# Designing a nanobody against a CHAP domain protein

The target is a CHAP domain-containing protein from Bifidobacterium catenulatum.

Target sequence: MPGWGNAATWAGSAASAGYTVDGSPSAGSVIVFQPGVLGASAGYGHVAMVEEVRGDGSILISESNVLGLGVVSTREISASQLAAAGSGVRYIH

Starting nanobody, numbered sequentially along the chain: QVQLVESGGGLVQAGGSLRLSCAASGSFSANSPVGWYRQAPGKQRELVAAILGERFPLYADSVKGRFTLSRDNAKNTVYLQMNSLKPEDTAVYYCNVQDEEPYWGQGTQVTVSS

A model of the two together, with the target as the first chain:
């Protein structure tokens, strides 16, 4: 349940539907954050779209409704932040 | 803030069809996770269908092959086409849009008679 669940619920549902779920980012994949990871809601987790995987290991993501209703915004997540998050992030392909 | 209004519920005989609509006050981003949940009396609210981003639809096993989720970004509306309805599908159906926190509609009643 996305509104009350954590990222594992969404990732688990995607895996059951036959999508590949793993720890490797790619452009066009969905990044799923466990609750509290990299600023994600402590109660809900978060999802966003991976727009770019950069050569230094960082990623650019786009996300909706963070800055306002219907607004798509982007943020960069550094390679060190991703490493620190570990299994707290997963990707749906 | 997003306000969601569900419509299209009603009474239908088993084997019948209904199409639920969820209109938002404000635009959906194509990246916003959207979905439908349902709650029968005495039961917990359960996922029926959801789409993550633009291309990852998910369906509960109990509705696969019978229900189809779609969206019309121009109308800022999400649809749930429900075919081959069963009495077990009787519930209040809720639209959900994920944001910093979840937004829910008020719900629309679907009643499937045997």
């Amino acid at each position: 349940m996305p509104g009350w669940g954590n990222a594992a619920t969404w990732a688990g549902s995607a895996a059951s539907a036959g999508y590949t779920v793993d720890g490797s980012p790619s452009a066009g994949s969905v990044i799923v954050f466990q609750p509290g990871v990299l600023g994600a809601s402590a109660g809900y987790g978060h999802v966003a779209m991976v727009e770019e995987v950069r050569g230094d290991g960082s990623i650019l993501i786009s996300e909706s409704n963070v800055l306002g209703l219907g607004v798509v915004s982007t943020r960069e997540i550094s390679a060190s932040q991703l490493a620190a998050a570990g299994s707290g992030v997963r990707y749906i392909h | 803030q997003v306000q969601l209004v569900e419509s299209g519920g009603g009474l239908v005989q088993a084997g019948g069809s209904l199409r639920l609509s969820c209109a938002a006050s404000g635009s959906f981003s194509a990246n916003s996770p959207v979905g439908w949940y349902r709650q029968a009396p005495g039961k917990q609210r359960e996922l029926v269908a959801a789409i993550l981003g633009e291309r990852f639809p998910l369906y509960a096993d109990s509705v696969k092959g019978r229900f189809t989720l779609s969206r019309d970004n121009a109308k800022n509306t999400v649809y749930l086409q429900m075919n081959s309805l069963k009495p077990e599908d009787t519930a209040v159906y809720y639209c959900n849009v994920q944001d910093e926190e979840p937004y829910w509609g008020q719900g629309t009643q679907v009643t499937v008679s045997s």

All structures and binding outcomes here are computed predictions; none comes from an experiment.

## Candidate 1: G26R, S27Q, D99E, E100L

The binder gains longer polar side chains in CDR1, while CDR3 lengthens one acid and trades another for leucine. The starting design has no reliable placement on the target, so the old contacts are unknown.

This form is predicted to grip the target about as tightly as the start, which remains the running best. Its placement is equally uncertain.

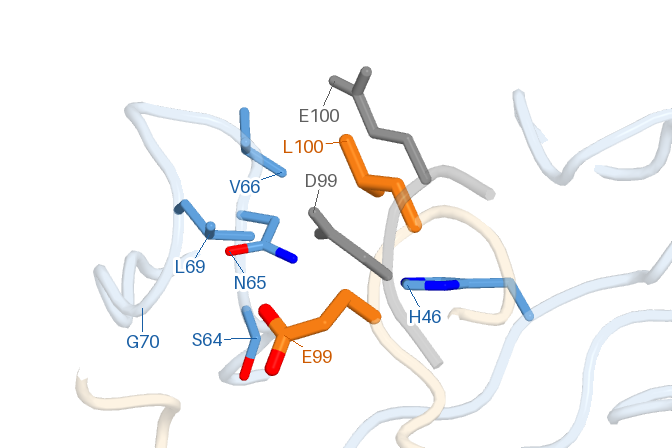
Binder changes D99E and E100L, with old side chains gray, new ones orange, and target residues including N65 and L69 blue. The close-ups each come from a single predicted structure, whose polar contacts are dashed; the text counts only contacts that most of the models share.

## Candidate 2: S32D, L52I

CDR1 takes on a negative charge, and a CDR2 leucine becomes its isomer. Neither old residue has known partners.

Predicted target engagement is comparable to the running best, so neither change is kept. There is still no dependable pose to interpret.

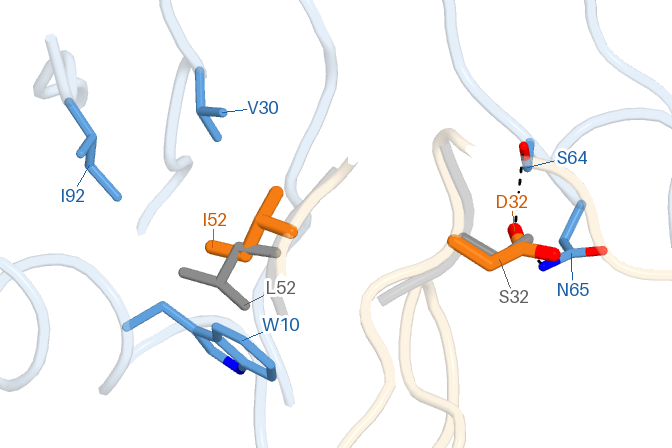
Binder changes L52I and S32D, with target W10, V30, S64 and N65.

## Candidate 3: L52G, D99E, E101S

These changes remove a CDR2 side chain, lengthen one CDR3 acid and replace another with serine, again with the old contacts unknown.

Here's what they do to this binder: they lower its predicted affinity, and are dropped. Losing a hydrophobic side chain at 52 may matter, but the complex is too uncertain to tell.

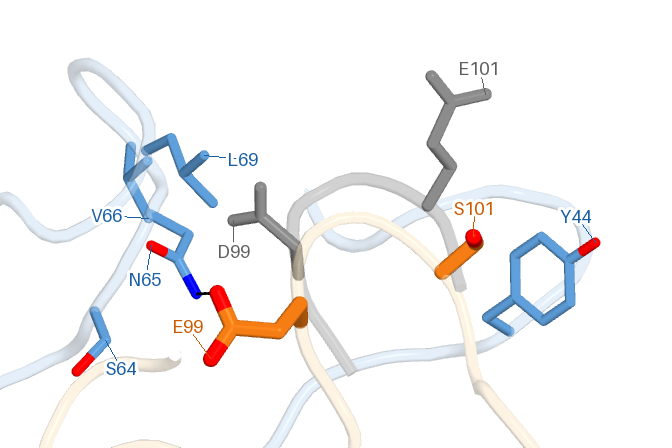
Binder changes D99E and E101S, with target Y44, N65 and L69.

## Candidate 4: S32A, L52G, F56S

A CDR1 serine loses its hydroxyl, and two hydrophobic CDR2 residues become small. None of the originals has an established contact.

What this does to modelled binding is weaken it, so the start stands. No clear pose explains the loss, although L52G is shared with candidate 3.

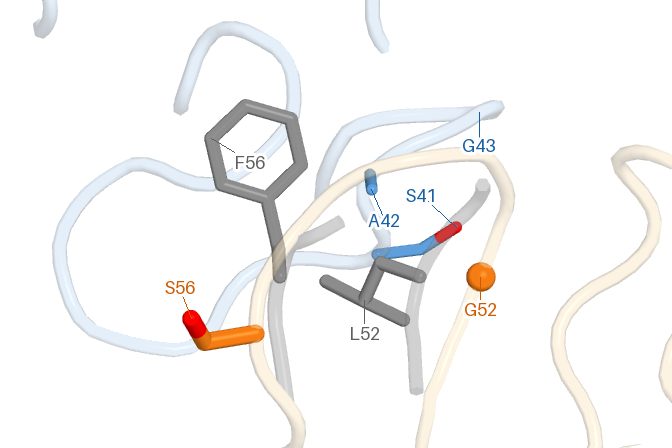
Binder changes F56S and L52G, with the old binder laid onto the new pose beside target S41, A42 and G43.

## Candidate 5: S32L, R55A, F56L, E101Q

Leucines replace a serine and a phenylalanine, and the binder gives up its charges at 55 and 101. What these residues touch beforehand is unresolved.

This form is expected to grip the target less tightly and is set aside. With its position also unresolved, no change can be singled out.

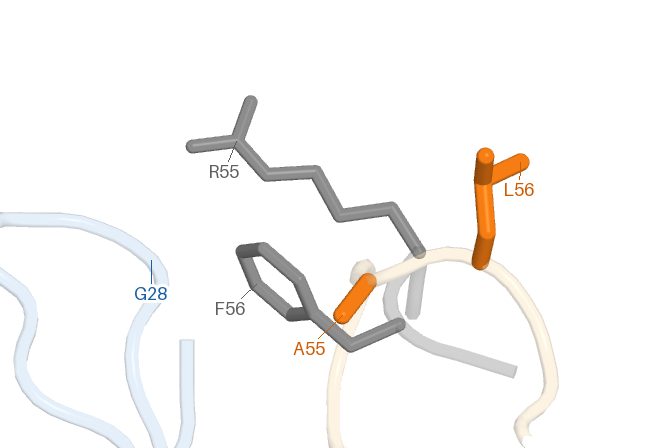
Binder changes F56L and R55A, with the old binder laid onto the new pose beside target G28.

## Candidate 6: N31L, D99L, E101R

Leucines replace a CDR1 amide and a CDR3 acid, and binder position 101 reverses charge. The old residues have no assignable partners.

Predicted engagement improves, making this the running best, and a credible pose emerges. Binder L31 rests against target S62, E63 and V72, binder L99 against target N65 and L69, and binder R101 against target Y44. Leucine plausibly suits these partly nonpolar patches better than an amide or acid, though the three changes share the credit.

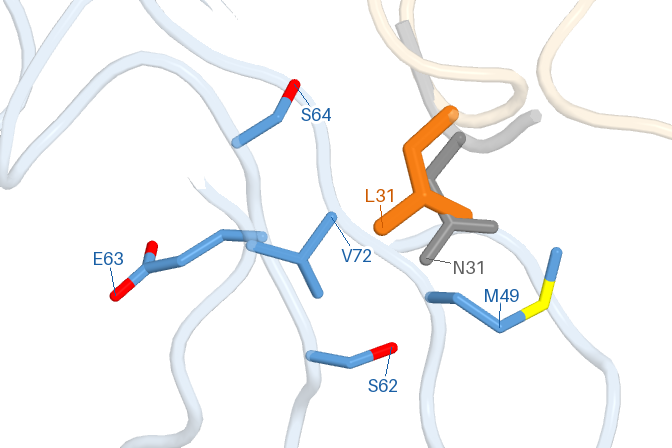
Binder change N31L, with target S62, E63 and V72.

## Candidate 7: L52I, P57T, E100I

In the running best, binder L52 touches target W10, the backbone of binder P57 hydrogen-bonds to target Y19, and binder E100 lies against target L69.

These changes leave predicted affinity about the same and are not kept. Binder I52 reaches target V30 and M49 as well as W10, but binder T57 and I100 only graze the target. Gains and losses may cancel.

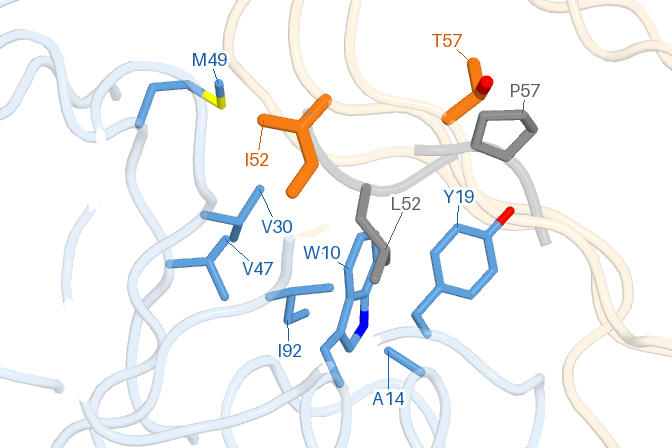
Binder changes L52I and P57T, with target W10, Y19, V30 and M49.

## Candidate 8: S29L, F56H, P57L

Beforehand, binder S29 hydrogen-bonds to target S64, binder F56 sits among target Y19, V30, I92 and H93, and binder P57 makes its backbone bond to target Y19.

What these changes do to computed binding is leave it roughly as is, and the running best stays. Binder L29 and H56 make no lasting contact, while binder L57 meets target W10 and V30. That new hydrophobic packing may offset the loss of the phenylalanine contacts.

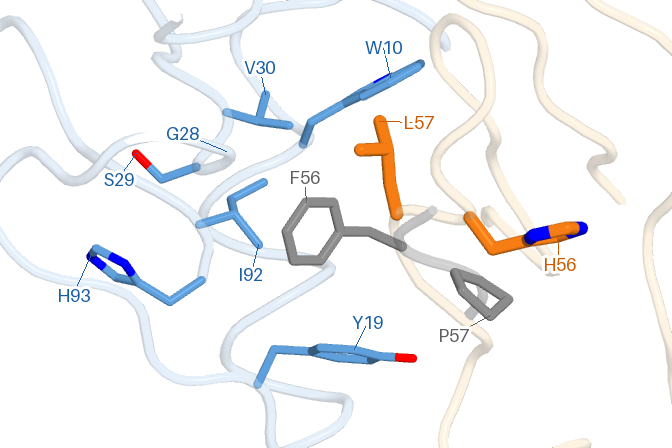
Binder changes F56H and P57L, with target W10, Y19, V30 and I92.

## Candidate 9: P57E, L58I, L99F

Binder P57 bonds through its backbone to target Y19, binder L58 covers target S13, A14, A17 and Y19, and binder L99 touches target N65 and L69.

The new form is predicted to grip about as tightly and is not adopted. Binder E57 keeps the backbone bond, binder I58 contacts target W10, A14 and Y19, and binder F99 retains target L69. Positions 58 and 99 seem to tolerate these hydrophobic alternatives here.

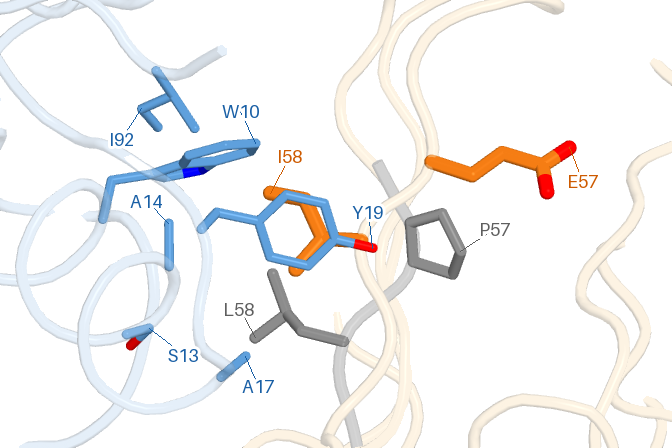
Binder changes L58I and P57E, with target W10, A14 and Y19.

## Candidate 10: F28I, A30Y, L52I, Q98I

Binder F28 and A30 have no consistent partners. Binder L52 touches target W10, and binder Q98 lies against target N6 and A7.

Modelled engagement improves, and all four changes enter the running best. Binder I52 contacts target W4, W10, V30 and I92, while binder I98 meets target G5 and W10. Binder Y30 brushes target S62 and V72, and binder I28 has no regular partner. Fuller hydrophobic cover of the target's helical W10 is a plausible reason, though no change is isolated.

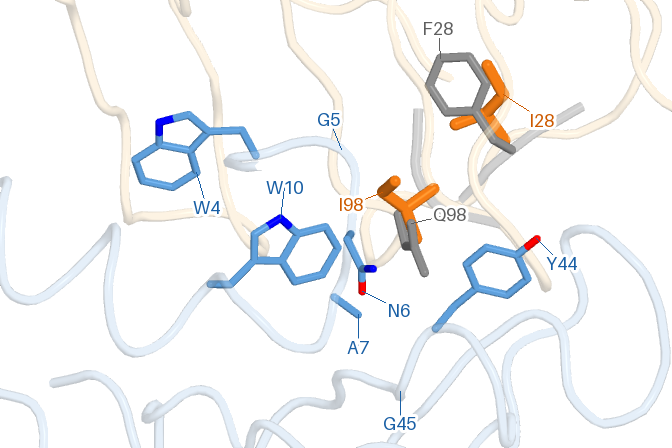
Binder changes Q98I and F28I, with target G5, N6, A7 and W10.

## Candidate 11: P57T, E100I

Binder P57 still bonds through its backbone to target Y19, and binder E100 only skims target S41, Y44, N65 and L69.

Here's what the pair does: it raises predicted affinity greatly, giving a new running best. Binder I100 settles against target L69, a good nonpolar match, while binder T57 hardly reaches target Y19. Binder S27 gains packing with target L69 and a backbone-to-backbone hydrogen bond with target G70, although binder S32 and Y37 lose hydrogen bonds.

Both changes also appear in candidate 7, which ties. Their value therefore seems to depend on one or more of F28I, A30Y and Q98I.

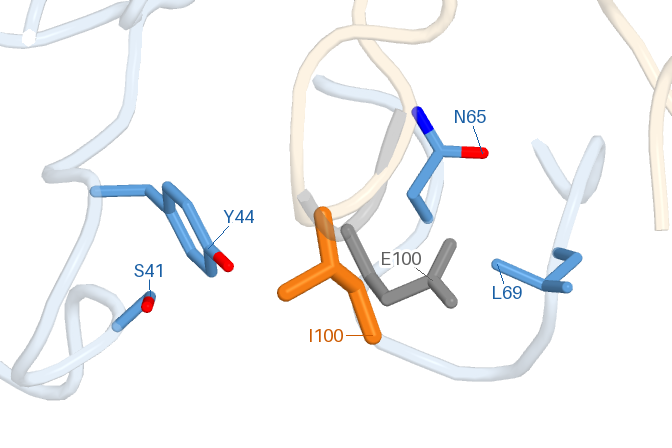
Binder change E100I, with target S41, Y44, N65 and L69.

## Candidate 12: F56Y, L99N

Both changes add polarity. Binder F56 nestles against target V30, M49, I92 and H93. Binder L99 contacts target N65 and L69, with a backbone hydrogen bond to the former.

What this does to predicted binding is weaken it sharply, and the pair is discarded. Binder Y56 bonds to the backbone of target H93 but leaves target I92. Binder N99 abandons target L69, bonding instead to target H46 and the backbones of target V47 and S64. Binder S27 also loses its hold on target L69 and G70. The new hydrogen bonds apparently cannot repay the lost contacts.

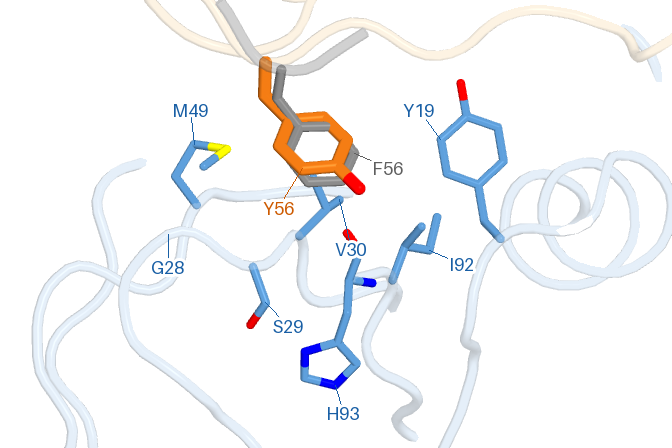
Binder change F56Y, with target V30, M49, I92 and H93.

## Candidate 13: P33A, V34M, R55S

Binder P33 touches target W10 and V47, while binder V34 and R55 have no persistent contact.

This form is predicted to grip more tightly and becomes the running best. Binder A33 keeps only target W10, and binder M34 and S55 gain no stable partners. The contacts do not explain the improvement.

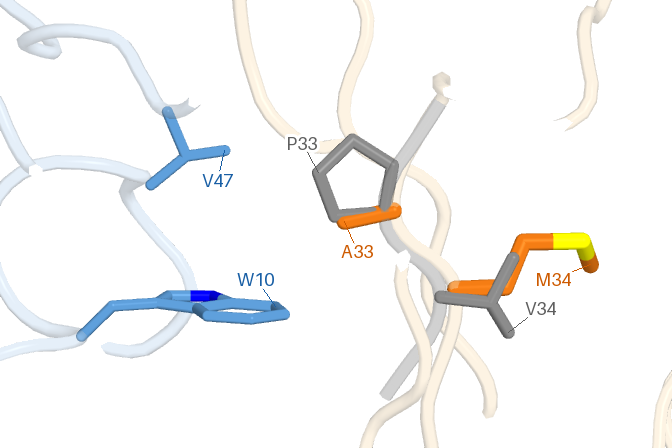
Binder changes P33A and V34M, with target W10 and V47.

## Candidate 14: I52W, F56Y, L58I

In CDR2, binder I52 contacts target W10, V47 and M49, and binder F56 contacts target V30, M49, I92 and H93. Binder L58 spans target W10, A14, Y19 and I92.

Computed engagement falls far below the running best, which is retained. Binder W52 adds target V30 and A48, binder Y56 bonds to target W4 and G28, and binder I58 moves to target G3, W4, S13 and A17. Binder Y59 loses its backbone bond to target Y19. The bulkier side chains may force CDR2 into a less favorable arrangement.

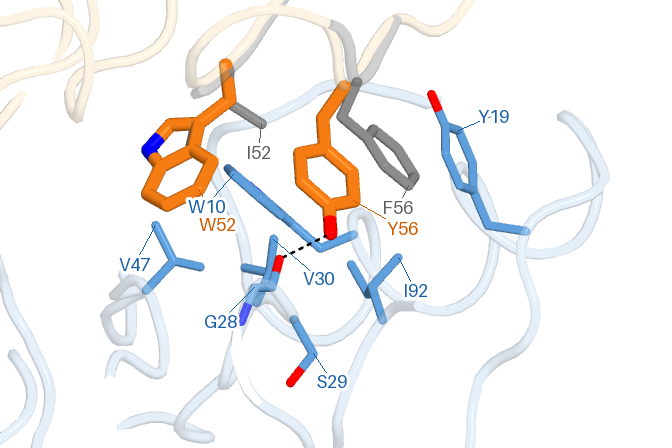
Binder changes F56Y and I52W, with the old binder laid onto the new pose beside target W10, Y19, V30 and I92.

## Candidate 15: Y30L, L31G, L58F, Y59A

Binder Y30 leans on target V72, and binder L31 on target M49, S62, E63 and V72. Binder L58 occupies the patch around target W10 and Y19, and the backbone of binder Y59 bonds to target Y19.

These changes lower predicted affinity steeply and are dropped. The binder no longer has a trustworthy placement. Stripping away the well-packed L31 side chain is one plausible cause, but the other changes may contribute.

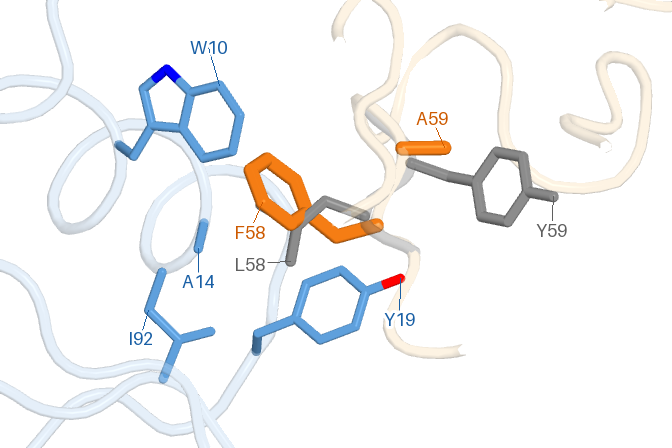
Binder changes L58F and Y59A, with target W10, A14, Y19 and I92.

## Candidate 16: F56Y, R101M

Binder F56 lies against target V30, M49, I92 and H93, and binder R101 against target Y44.

What the pair does to modelled binding is weaken it, so neither change is kept. Binder M101 still touches target Y44, and binder Y56 keeps most of the packing while bonding to the backbones of target I92 and H93. The contacts show no obvious defect; taking a hydroxyl out of water or losing the positive charge could be costly.

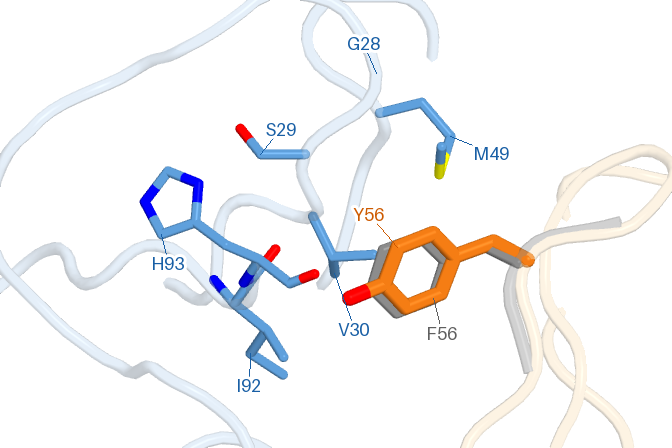
Binder change F56Y, with target G28, V30, M49, I92 and H93.

## Candidate 17: L31M, L99S

Binder L31 fits against target M49, S62, E63 and V72, and binder L99 against target N65 and L69.

This form is expected to grip far less tightly, leaving the running best in place. Binder M31 keeps most of leucine's partners, but binder S99 loses target L69 and scarcely meets target N65. The backbone bond between binder S27 and target G70 also disappears. As in candidate 12, a polar residue at 99 is the likely problem, although neither candidate tests it alone.

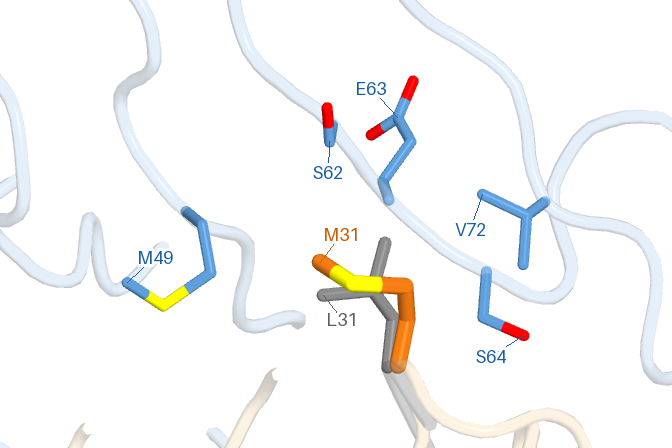
Binder change L31M, with target M49, S62, S64 and V72.

## The overall best design

Candidate 13 is the overall best, with predicted binding far better than the start. It carries F28I, A30Y, N31L, P33A, V34M, L52I, R55S, P57T, Q98I, D99L, E100I and E101R.

Final sequence: QVQLVESGGGLVQAGGSLRLSCAASGSISYLSAMGWYRQAPGKQRELVAAIIGESFTLYADSVKGRFTLSRDNAKNTVYLQMNSLKPEDTAVYYCNVILIRPYWGQGTQVTVSS

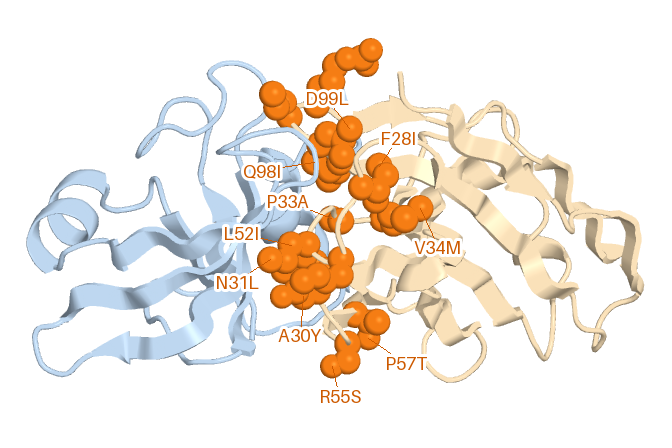
The whole final complex, with the target pale blue, the binder pale orange and side chains that differ from the start as orange spheres.

## What this target wants from a binder

The predictions favor mostly medium-sized hydrophobic side chains across all three loops. Binder I52, L58 and I98 gather around target W10, alongside the small binder residues A33 and A50. Binder F56 covers the patch around target V30, M49 and I92, while binder Y30 and L31 meet target V72.

In CDR3, they favor nonpolar residues at 99 and 100 against target L69, with arginine at 101 beside target Y44. Hydrogen bonds complement this packing: binder S27 to target G70, binder S29 to target S64, binder Y59 to target Y19, and binder K64 to target A17.

The predictions disfavor designs with asparagine or serine at binder position 99, glycine at 31, glycine or tryptophan at 52, or tyrosine at 56, although each appears only alongside other changes. Overall, they favor preserving hydrophobic packing over trading it for extra hydrogen bonds.